Comparing nanobody variants against a response regulator receiver protein

The target is a response regulator receiver protein from Pseudomonadota.

Target sequence: MMSKQVLYVEDNEDNVYMLSRRLKRKGWEVDVAFTGEDGVKMASDKAYDLILMDLSLPGIDGWQATQILRDKGVATPIIALSAHAMQEHIDQAISAGANDFDSKPVDFTRLLEKMSKLGE

Starting nanobody, numbered sequentially rather than by an antibody scheme: QGQLVESGGGLVQPGGSLRLSCADAGDTFSHNAMAWYRQAPGKERELVALISSSGIPRYADFVKGRFTISRDNAKSTLYLQMNSLKPEDTAMYYCARFPIYGINSIDTYWGQGTRVTVSA

Here is the predicted structure of the unmutated complex.
Amino acid sequence: MMSKQVLYVEDNEDNVYMLSRRLKRKGWEVDVAFTGEDGVKMASDKAYDLILMDLSLPGIDGWQATQILRDKGVATPIIALSAHAMQEHIDQAISAGANDFDSKPVDFTRLLEKMSKLGE
Amino acid sequence: QGQLVESGGGLVQPGGSLRLSCADAGDTFSHNAMAWYRQAPGKERELVALISSSGIPRYADFVKGRFTISRDNAKSTLYLQMNSLKPEDTAMYYCARFPIYGINSIDTYWGQGTRVTVSA
Repeated sequence: MMSKQVLYVEDNEDNVYMLSRRLKRKGWEVDVAFTGEDGVKMASDKAYDLILMDLSLPGIDGWQATQILRDKGVATPIIALSAHAMQEHIDQAISAGANDFDSKPVDFTRLLEKMSKLGE
Repeated sequence: QGQLVESGGGLVQPGGSLRLSCADAGDTFSHNAMAWYRQAPGKERELVALISSSGIPRYADFVKGRFTISRDNAKSTLYLQMNSLKPEDTAMYYCARFPIYGINSIDTYWGQGTRVTVSA
């Protein structure tokens, strides 16, 4: 049985470490991109089951990265991750092409539930 | 992508109610974020409400609690319950599904619309 593959686009190494470990324990294979540019390249070059897209990224931000992927025809489901101070822009994330969203700091149980449904 | 078909519009007096439906013939409904837009004569289309794939709603400020967006993933149907209707709500109402892929025309991403007329 093949593991589900997620691309996690996040620039904060501590966030990457903590969430990736928890996801791996639940059977996900996790690739990481530390910038929006790398996220776009990796998601274009490999078929993931799901993308976790932090909106606050260095270089191109997560909104821009999401839009670029959709302009390229990448259909992979995207959950946008937003800090509490940025919740007011969630409708912009959906308009850019995200399928769903969640807040930071991450509630793992809530996020995993969304990931499981979108990655089906 | 499958066709979107809106229904439920009509003529109603101020203060009245209507329930709009949008049937999605596609097979990705449960993964899509969905929205209602409207366009009054001589005006640009504007967002009324959106709902994430997991069912989290967002509303335009002018809605002020009068409308409720909802979805039934088992029936692949989006709804808009409109209460306390005002003459200013007179418009053609369109449903939309996200994400939008590539360079498709707006007519590809929208249904034909359903007309709502609020007048004495």

All structures and binding outcomes here are computed predictions, and none has been measured.

The first variant makes the edits H31K, S54L and P99S. The binder's His31, in CDR1, hydrogen-bonds to target Asn99 and Lys117 and rests on Leu118. Its Ser54, in CDR2, hydrogen-bonds to target Asp100, and its Pro99, in CDR3, lies against target Arg70 and Gly97. As modelled, the combination is a loss for binding. The variant cannot be placed reliably on the target, and no single edit can be blamed. The starting design remains the running best.

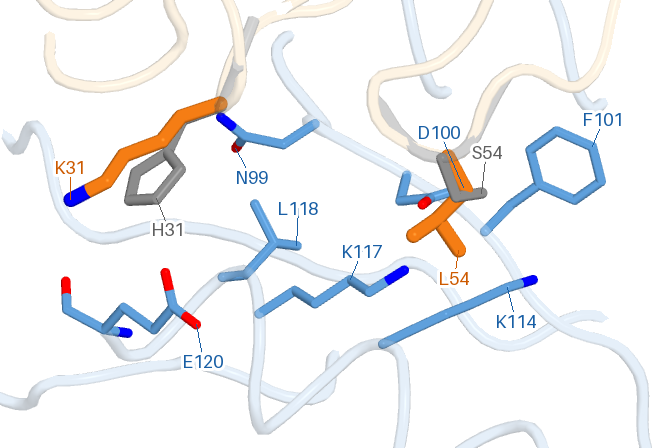
S54L and H31K on the earlier pose near target Asp100, Lys114 and Leu118, with old side chains gray, new ones orange and target residues blue. Each close-up shows one of several predicted models, with close polar atoms joined by dashes; the text goes by what most predictions agree on, which may be fewer bonds.

R58D reverses the charge of a CDR2 arginine that only grazes target Gln87 and Asp91. The predicted outcome is a loss of affinity. No dependable structure emerges, but repulsion between the new carboxylate and target Asp91 is a plausible cause.

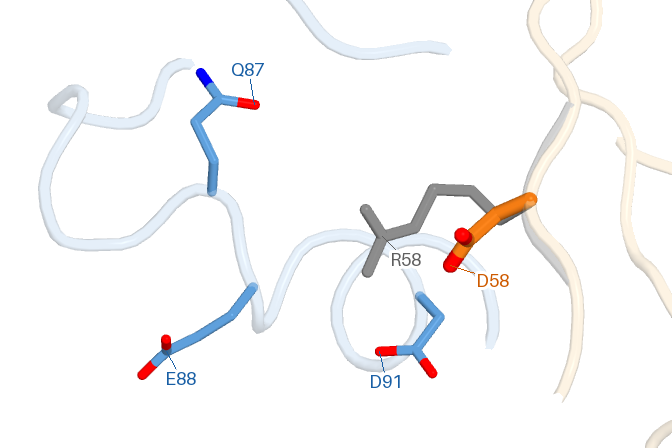
R58D on the earlier pose, beside target Gln87, Glu88 and Asp91.

H31K alone replaces the histidine that rests on target Leu118 and hydrogen-bonds to Asn99 and the Lys117 backbone. Here predicted binding is enhanced, and H31K enters the running best. The lysine keeps the backbone bond to target Asn99 and the contact with Leu118, but lacks the bond to Lys117, so the contacts do not explain the gain. The result does suggest that the first variant suffers from S54L, P99S or both.

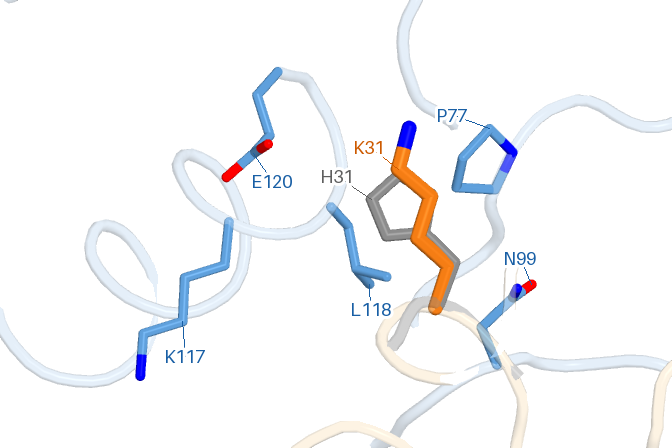
H31K with target Asn99, Lys117, Leu118 and Glu120.

A33W puts tryptophan in place of a CDR1 alanine that sits against Ile94 on a target helix. This variant is predicted to bind far worse than the running best. Its placement is uncertain, probably because a space that suits a methyl group cannot hold an indole ring.

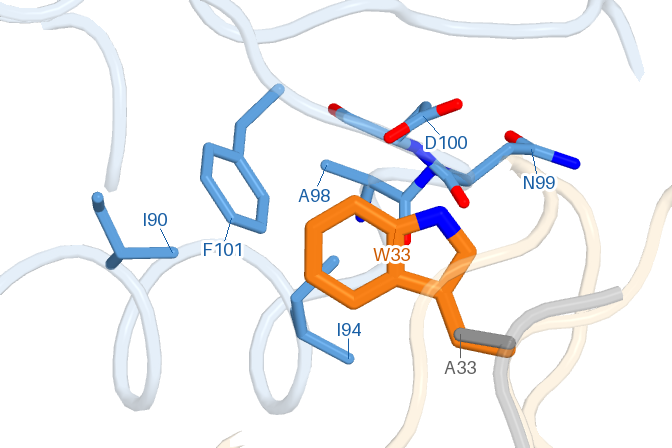
A33W on the earlier pose, among target Ile90, Ile94 and Phe101.

Y101L changes a CDR3 tyrosine that leans on target Arg70 and Ala75. Carrying Y101L, the modelled complex appears more stable than the running best, and the edit is kept. Leucine retains both contacts and adds target Gly73, while binder Lys31 gains a hydrogen bond to the backbone of target Glu120. A compact aliphatic side chain may fit this junction of helix and loop better than a long, flat ring.

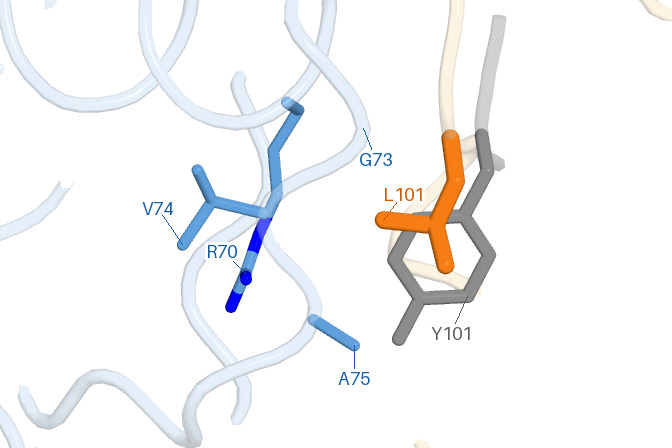
Y101L with target Arg70, Gly73, Val74 and Ala75.

L50R, S54G and R58F all fall in CDR2. In the running best, the leucine contacts target Asp91 and Ile94, the serine bonds to target Asp100, and the arginine now forms a salt bridge with Asp91. Predicted binding deteriorates sharply after these edits, leaving no trustworthy pose. A charge beside the nonpolar Ile94, the missing hydroxyl and the lost salt bridge could each contribute.

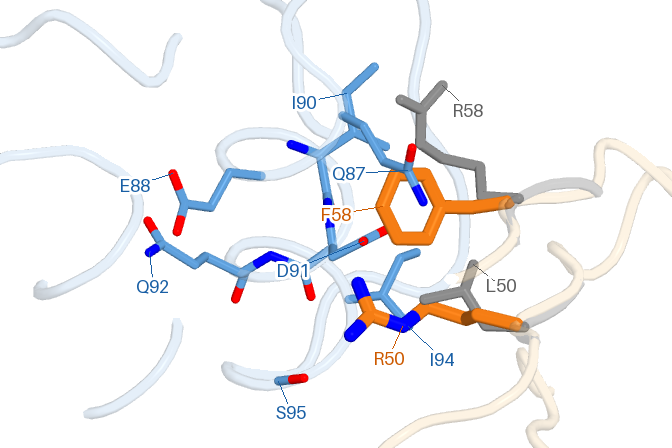
R58F and L50R on the earlier pose, facing target Gln87, Asp91 and Ile94.

P57T, R58I and D107L come next. Of the old residues, only Arg58 steadily touches the target, lying along its Gln87 and Ile90 and pairing with its Asp91. By the prediction, this set is a gain for binding, and all three edits join H31K and Y101L in the running best. The new isoleucine lies against target Gln87, Ile90 and Asp91, the threonine brushes Gln87, and the CDR3 leucine makes no lasting contact. Binder Ile56 picks up target Ile90, while binder Leu50 loses target Asp91. Nonpolar packing on this helix may be worth more than the salt bridge, though no variant isolates R58I.

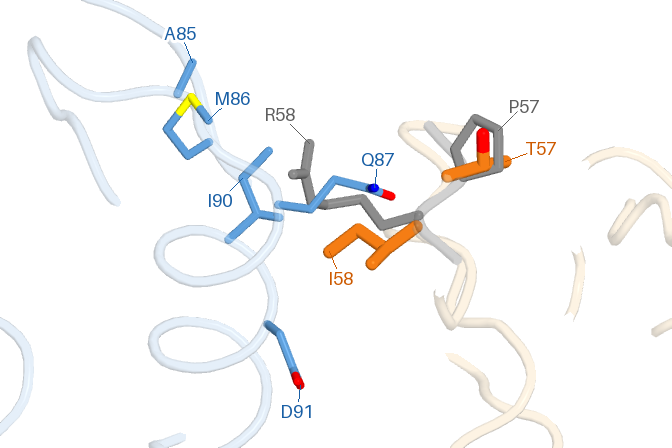
R58I and P57T with target Gln87, Ile90 and Asp91.

P99D swaps the proline lying against target Arg70 and Gly97 for aspartate. The computed outcome is a large loss of affinity, with no reliable structure. Although an acid near an arginine looks attractive, the proline ring probably offers a fit and a restraint on CDR3 that aspartate cannot supply.

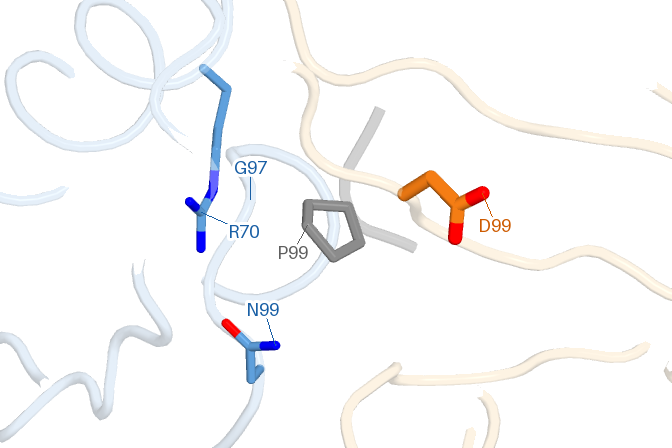
P99D on the earlier pose, near target Arg70, Gly97 and Asn99.

S53K alters a CDR2 serine that pairs backbone to backbone with target Asn99 and also hydrogen-bonds to that backbone and to target Asp100. Modelled binding is greatly diminished by the edit, and the pose is unresolved. Lysine complements the aspartate's charge, but it is likely too long to replace a hydroxyl held so close to the target's main chain.

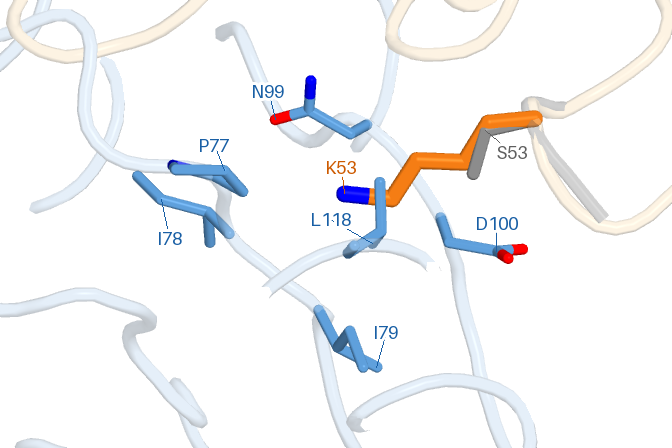
S53K on the earlier pose, near target Ile79, Asn99 and Asp100.

The next variant combines S53K with I58F and P99S. The serine bonds to target Asn99 and Asp100, the isoleucine lies on the target helix around Ile90, and the proline meets target Arg70 and Gly97. This variant is expected to bind far worse, and it finds no convincing position. S53K is already very costly alone, so little can be learned about the other two edits.

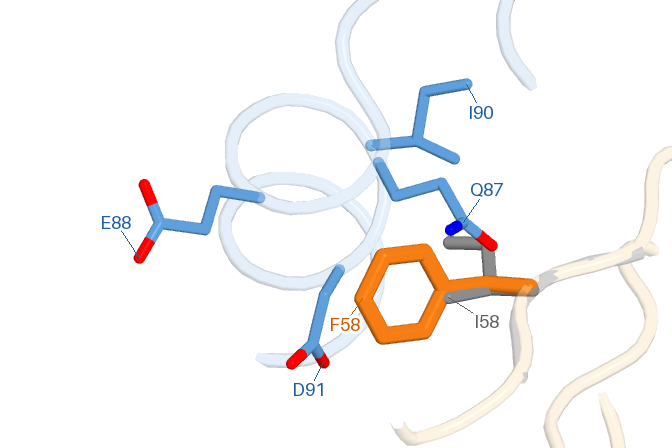
I58F on the earlier pose, beside target Gln87, Ile90 and Asp91.

I56V trims one carbon from a CDR2 isoleucine that contacts target Ile90 and Phe101. With this edit, the predicted complex appears about as stable as the running best. Valine only skims target Ile90, Asp100, Phe101 and Lys114, which suggests that somewhat looser packing is tolerable here. The running best keeps its isoleucine.

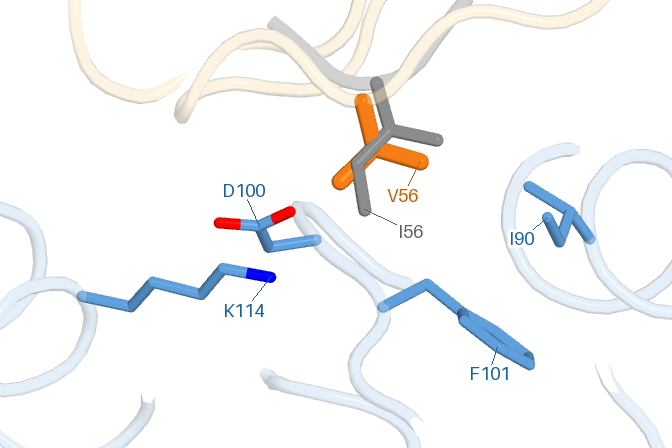
I56V with target Ile90, Asp100, Phe101 and Lys114.

S54D, P99S and L101T change the serine that bonds to target Asp100 and touches Lys114, along with the proline and leucine that rest on target Arg70. Computed binding falls steeply, and the binder shifts. The new aspartate forms salt bridges with target Arg110 and Lys114, but sits near the like charge of target Asp102. Neither new CDR3 residue holds a steady contact. Binder Ala33 moves to target Asn99 and Phe101; both it and binder Leu50 leave target Ile94, and binder Lys31 loses its backbone bond to Asn99. The new salt bridges apparently do not repay what is given up.

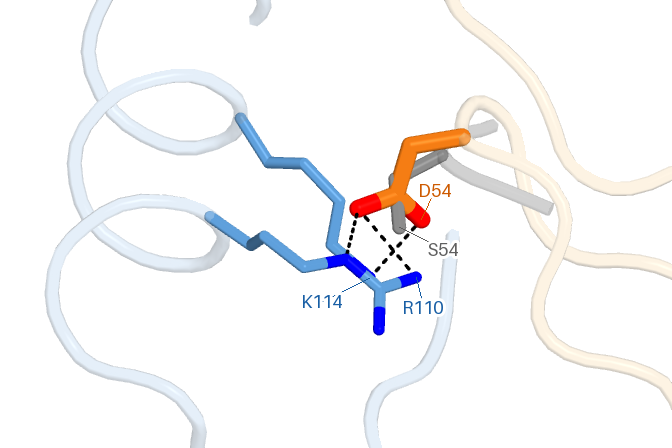
S54D with target Arg110 and Lys114, the old binder overlaid on the variant's pose.

K31Y replaces the lysine that now rests on target Leu118 and hydrogen-bonds to target Asn99 and the backbones of Leu118 and Glu120. In the model, this is a large loss for binding. No clear pose is available, but a flexible amine may suit the backbone oxygens at the target's C-terminus better than a ring does, consistent with histidine also trailing lysine.

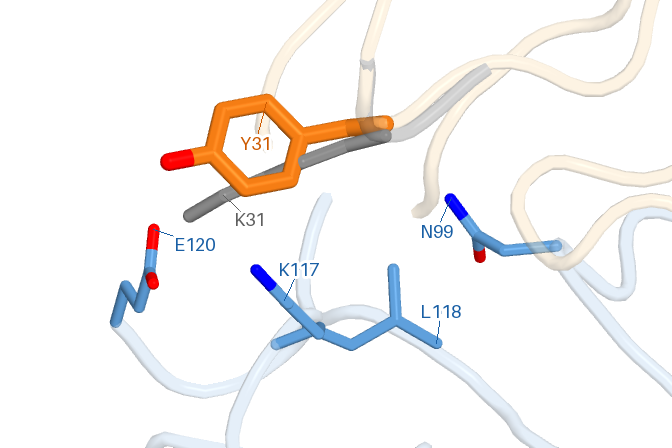
K31Y on the earlier pose, near target Asn99, Leu118 and Glu120.

S52L puts leucine where a CDR2 serine nestles against target Asp100 and hydrogen-bonds to it. The prediction is a severe loss of affinity, without a settled binding position. Leucine cannot make the hydroxyl's bond, and it probably crowds the carboxylate with nonpolar bulk.

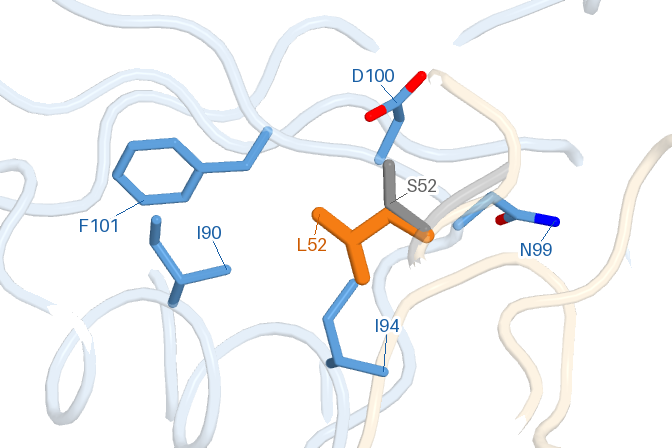
S52L on the earlier pose, near target Asn99, Asp100 and Phe101.

L50F, S52R and Y59F edit CDR2 together. The leucine touches target Ile94, the serine bonds to target Asp100, and the tyrosine's backbone bonds to target Gln87. Here predicted binding is much weakened, and the new contacts cannot be read with confidence. Crowding by the arginine would agree with the S52L result, although the edits are not tested separately.

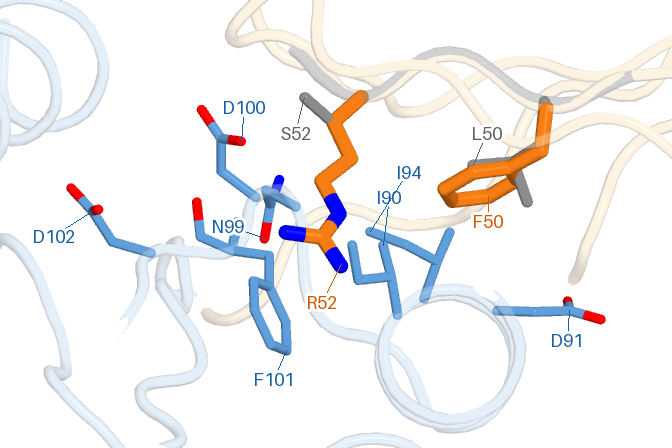
S52R and L50F on the earlier pose, near target Ile94, Asp100 and Phe101.

A33Y, I100D and L101Y replace the alanine on target Ile94, a CDR3 isoleucine that just reaches target Arg70, and the leucine on target Arg70, Gly73 and Ala75. The variant is modelled as binding far worse, with no credible pose. L101Y undoes an earlier gain, and A33Y may repeat the crowding suspected for tryptophan. The part played by I100D is unknown.

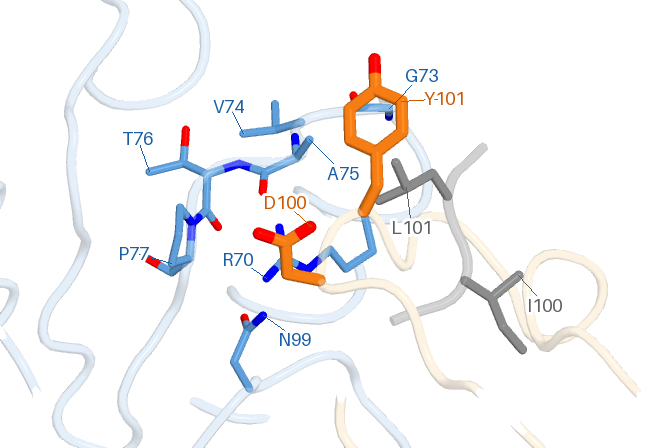
L101Y and I100D on the earlier pose, near target Arg70, Gly73 and Ala75.

S54R, I56V and I58P change the serine bonded to target Asp100 and the isoleucines that meet target Ile90. Carrying them, the computed complex appears far less stable than the running best, and its geometry is uncertain. Since I56V alone changes little, suspicion falls on the bulky arginine, on a proline that could distort the binder's backbone, or on both.

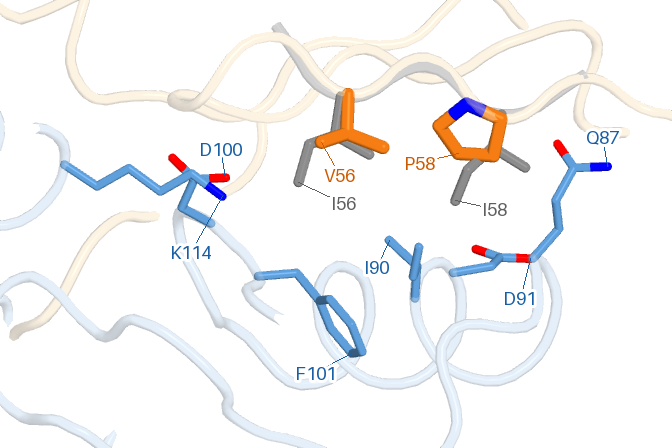
I56V and I58P on the earlier pose, near target Gln87, Ile90 and Phe101.

P99N gives the binder a neutral amide where its proline meets target Arg70 and Gly97. Predicted binding deteriorates greatly, and no firm placement results. Because asparagine and aspartate both fare badly, loss of the proline ring is a likelier explanation than charge.

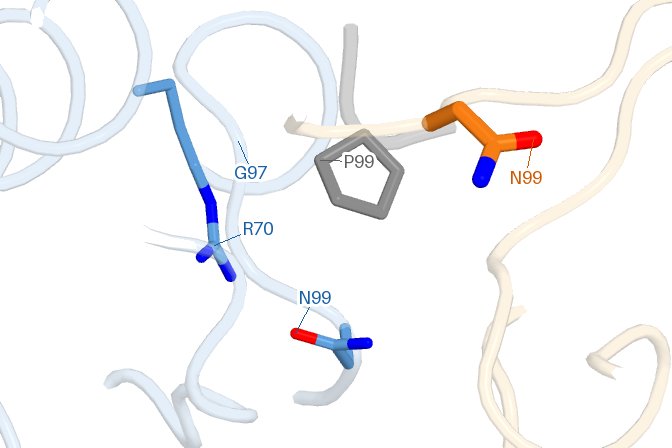
P99N on the earlier pose, beside target Arg70, Gly97 and Asn99.

S52V, Y59V and L101Y replace the serine bonded to target Asp100, the tyrosine whose backbone bonds to target Gln87, and the leucine beside target Arg70, Gly73 and Ala75. As computed, they are a heavy loss for binding, with the pose left undefined. Removing the serine's hydroxyl and restoring the CDR3 tyrosine both echo unfavorable single edits, but their shares cannot be separated from that of Y59V.

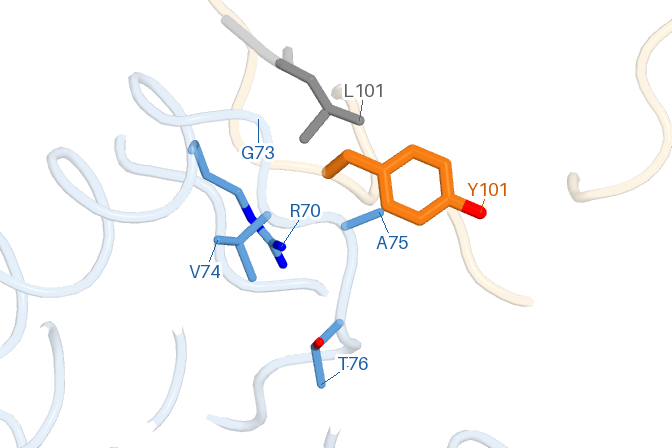
L101Y on the earlier pose, beside target Arg70, Gly73 and Ala75.

The best design overall carries H31K, P57T, R58I, Y101L and D107L. It is predicted to bind far better than the start, and its interface is modelled with confidence.

Its sequence is: QGQLVESGGGLVQPGGSLRLSCADAGDTFSKNAMAWYRQAPGKERELVALISSSGITIYADFVKGRFTISRDNAKSTLYLQMNSLKPEDTAMYYCARFPILGINSILTYWGQGTRVTVSA

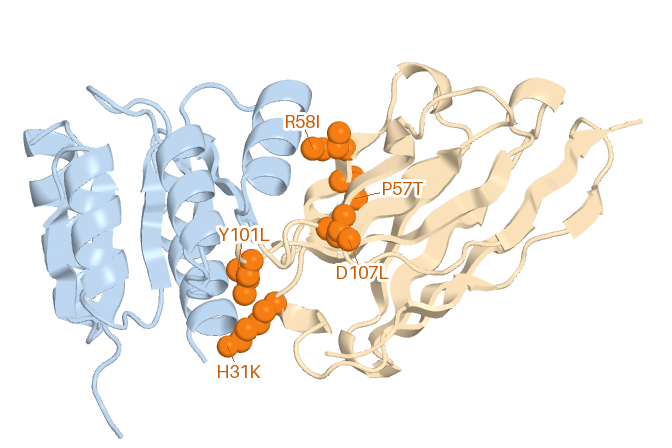
The whole final complex, with the target pale blue, the binder pale orange and the side chains that differ from the start as orange spheres.

At the center of this site, the predictions favor small hydrogen-bonding side chains. The binder's Ser52, Ser53 and Ser54 gather around Asp100 on a target strand, and Ser53 also pairs with the backbone of target Asn99. Every variant that replaces one of these serines fares worse, even with a positive charge on offer, although position 54 is only changed alongside other edits.

Along the target helix from Gln87 to Ile94, the predictions favor nonpolar side chains of fitting size. The binder's small Ala33 joins its Leu50 and Phe98 on target Ile94. Its Ile56 and Ile58 cover target Ile90, with valine about as good at 56, and its Tyr59 backbone bonds to target Gln87. Elsewhere, they favor binder Pro99 and Leu101 against target Arg70 and the nearby loops, and binder Lys31 by the target's C-terminus.

The changes to avoid, by these predictions, are large aromatic rings at binder positions 31 and 33, bulky or charged replacements for the CDR2 serines, an acid at 58 facing target Asp91, and polar substitutes for the proline at 99.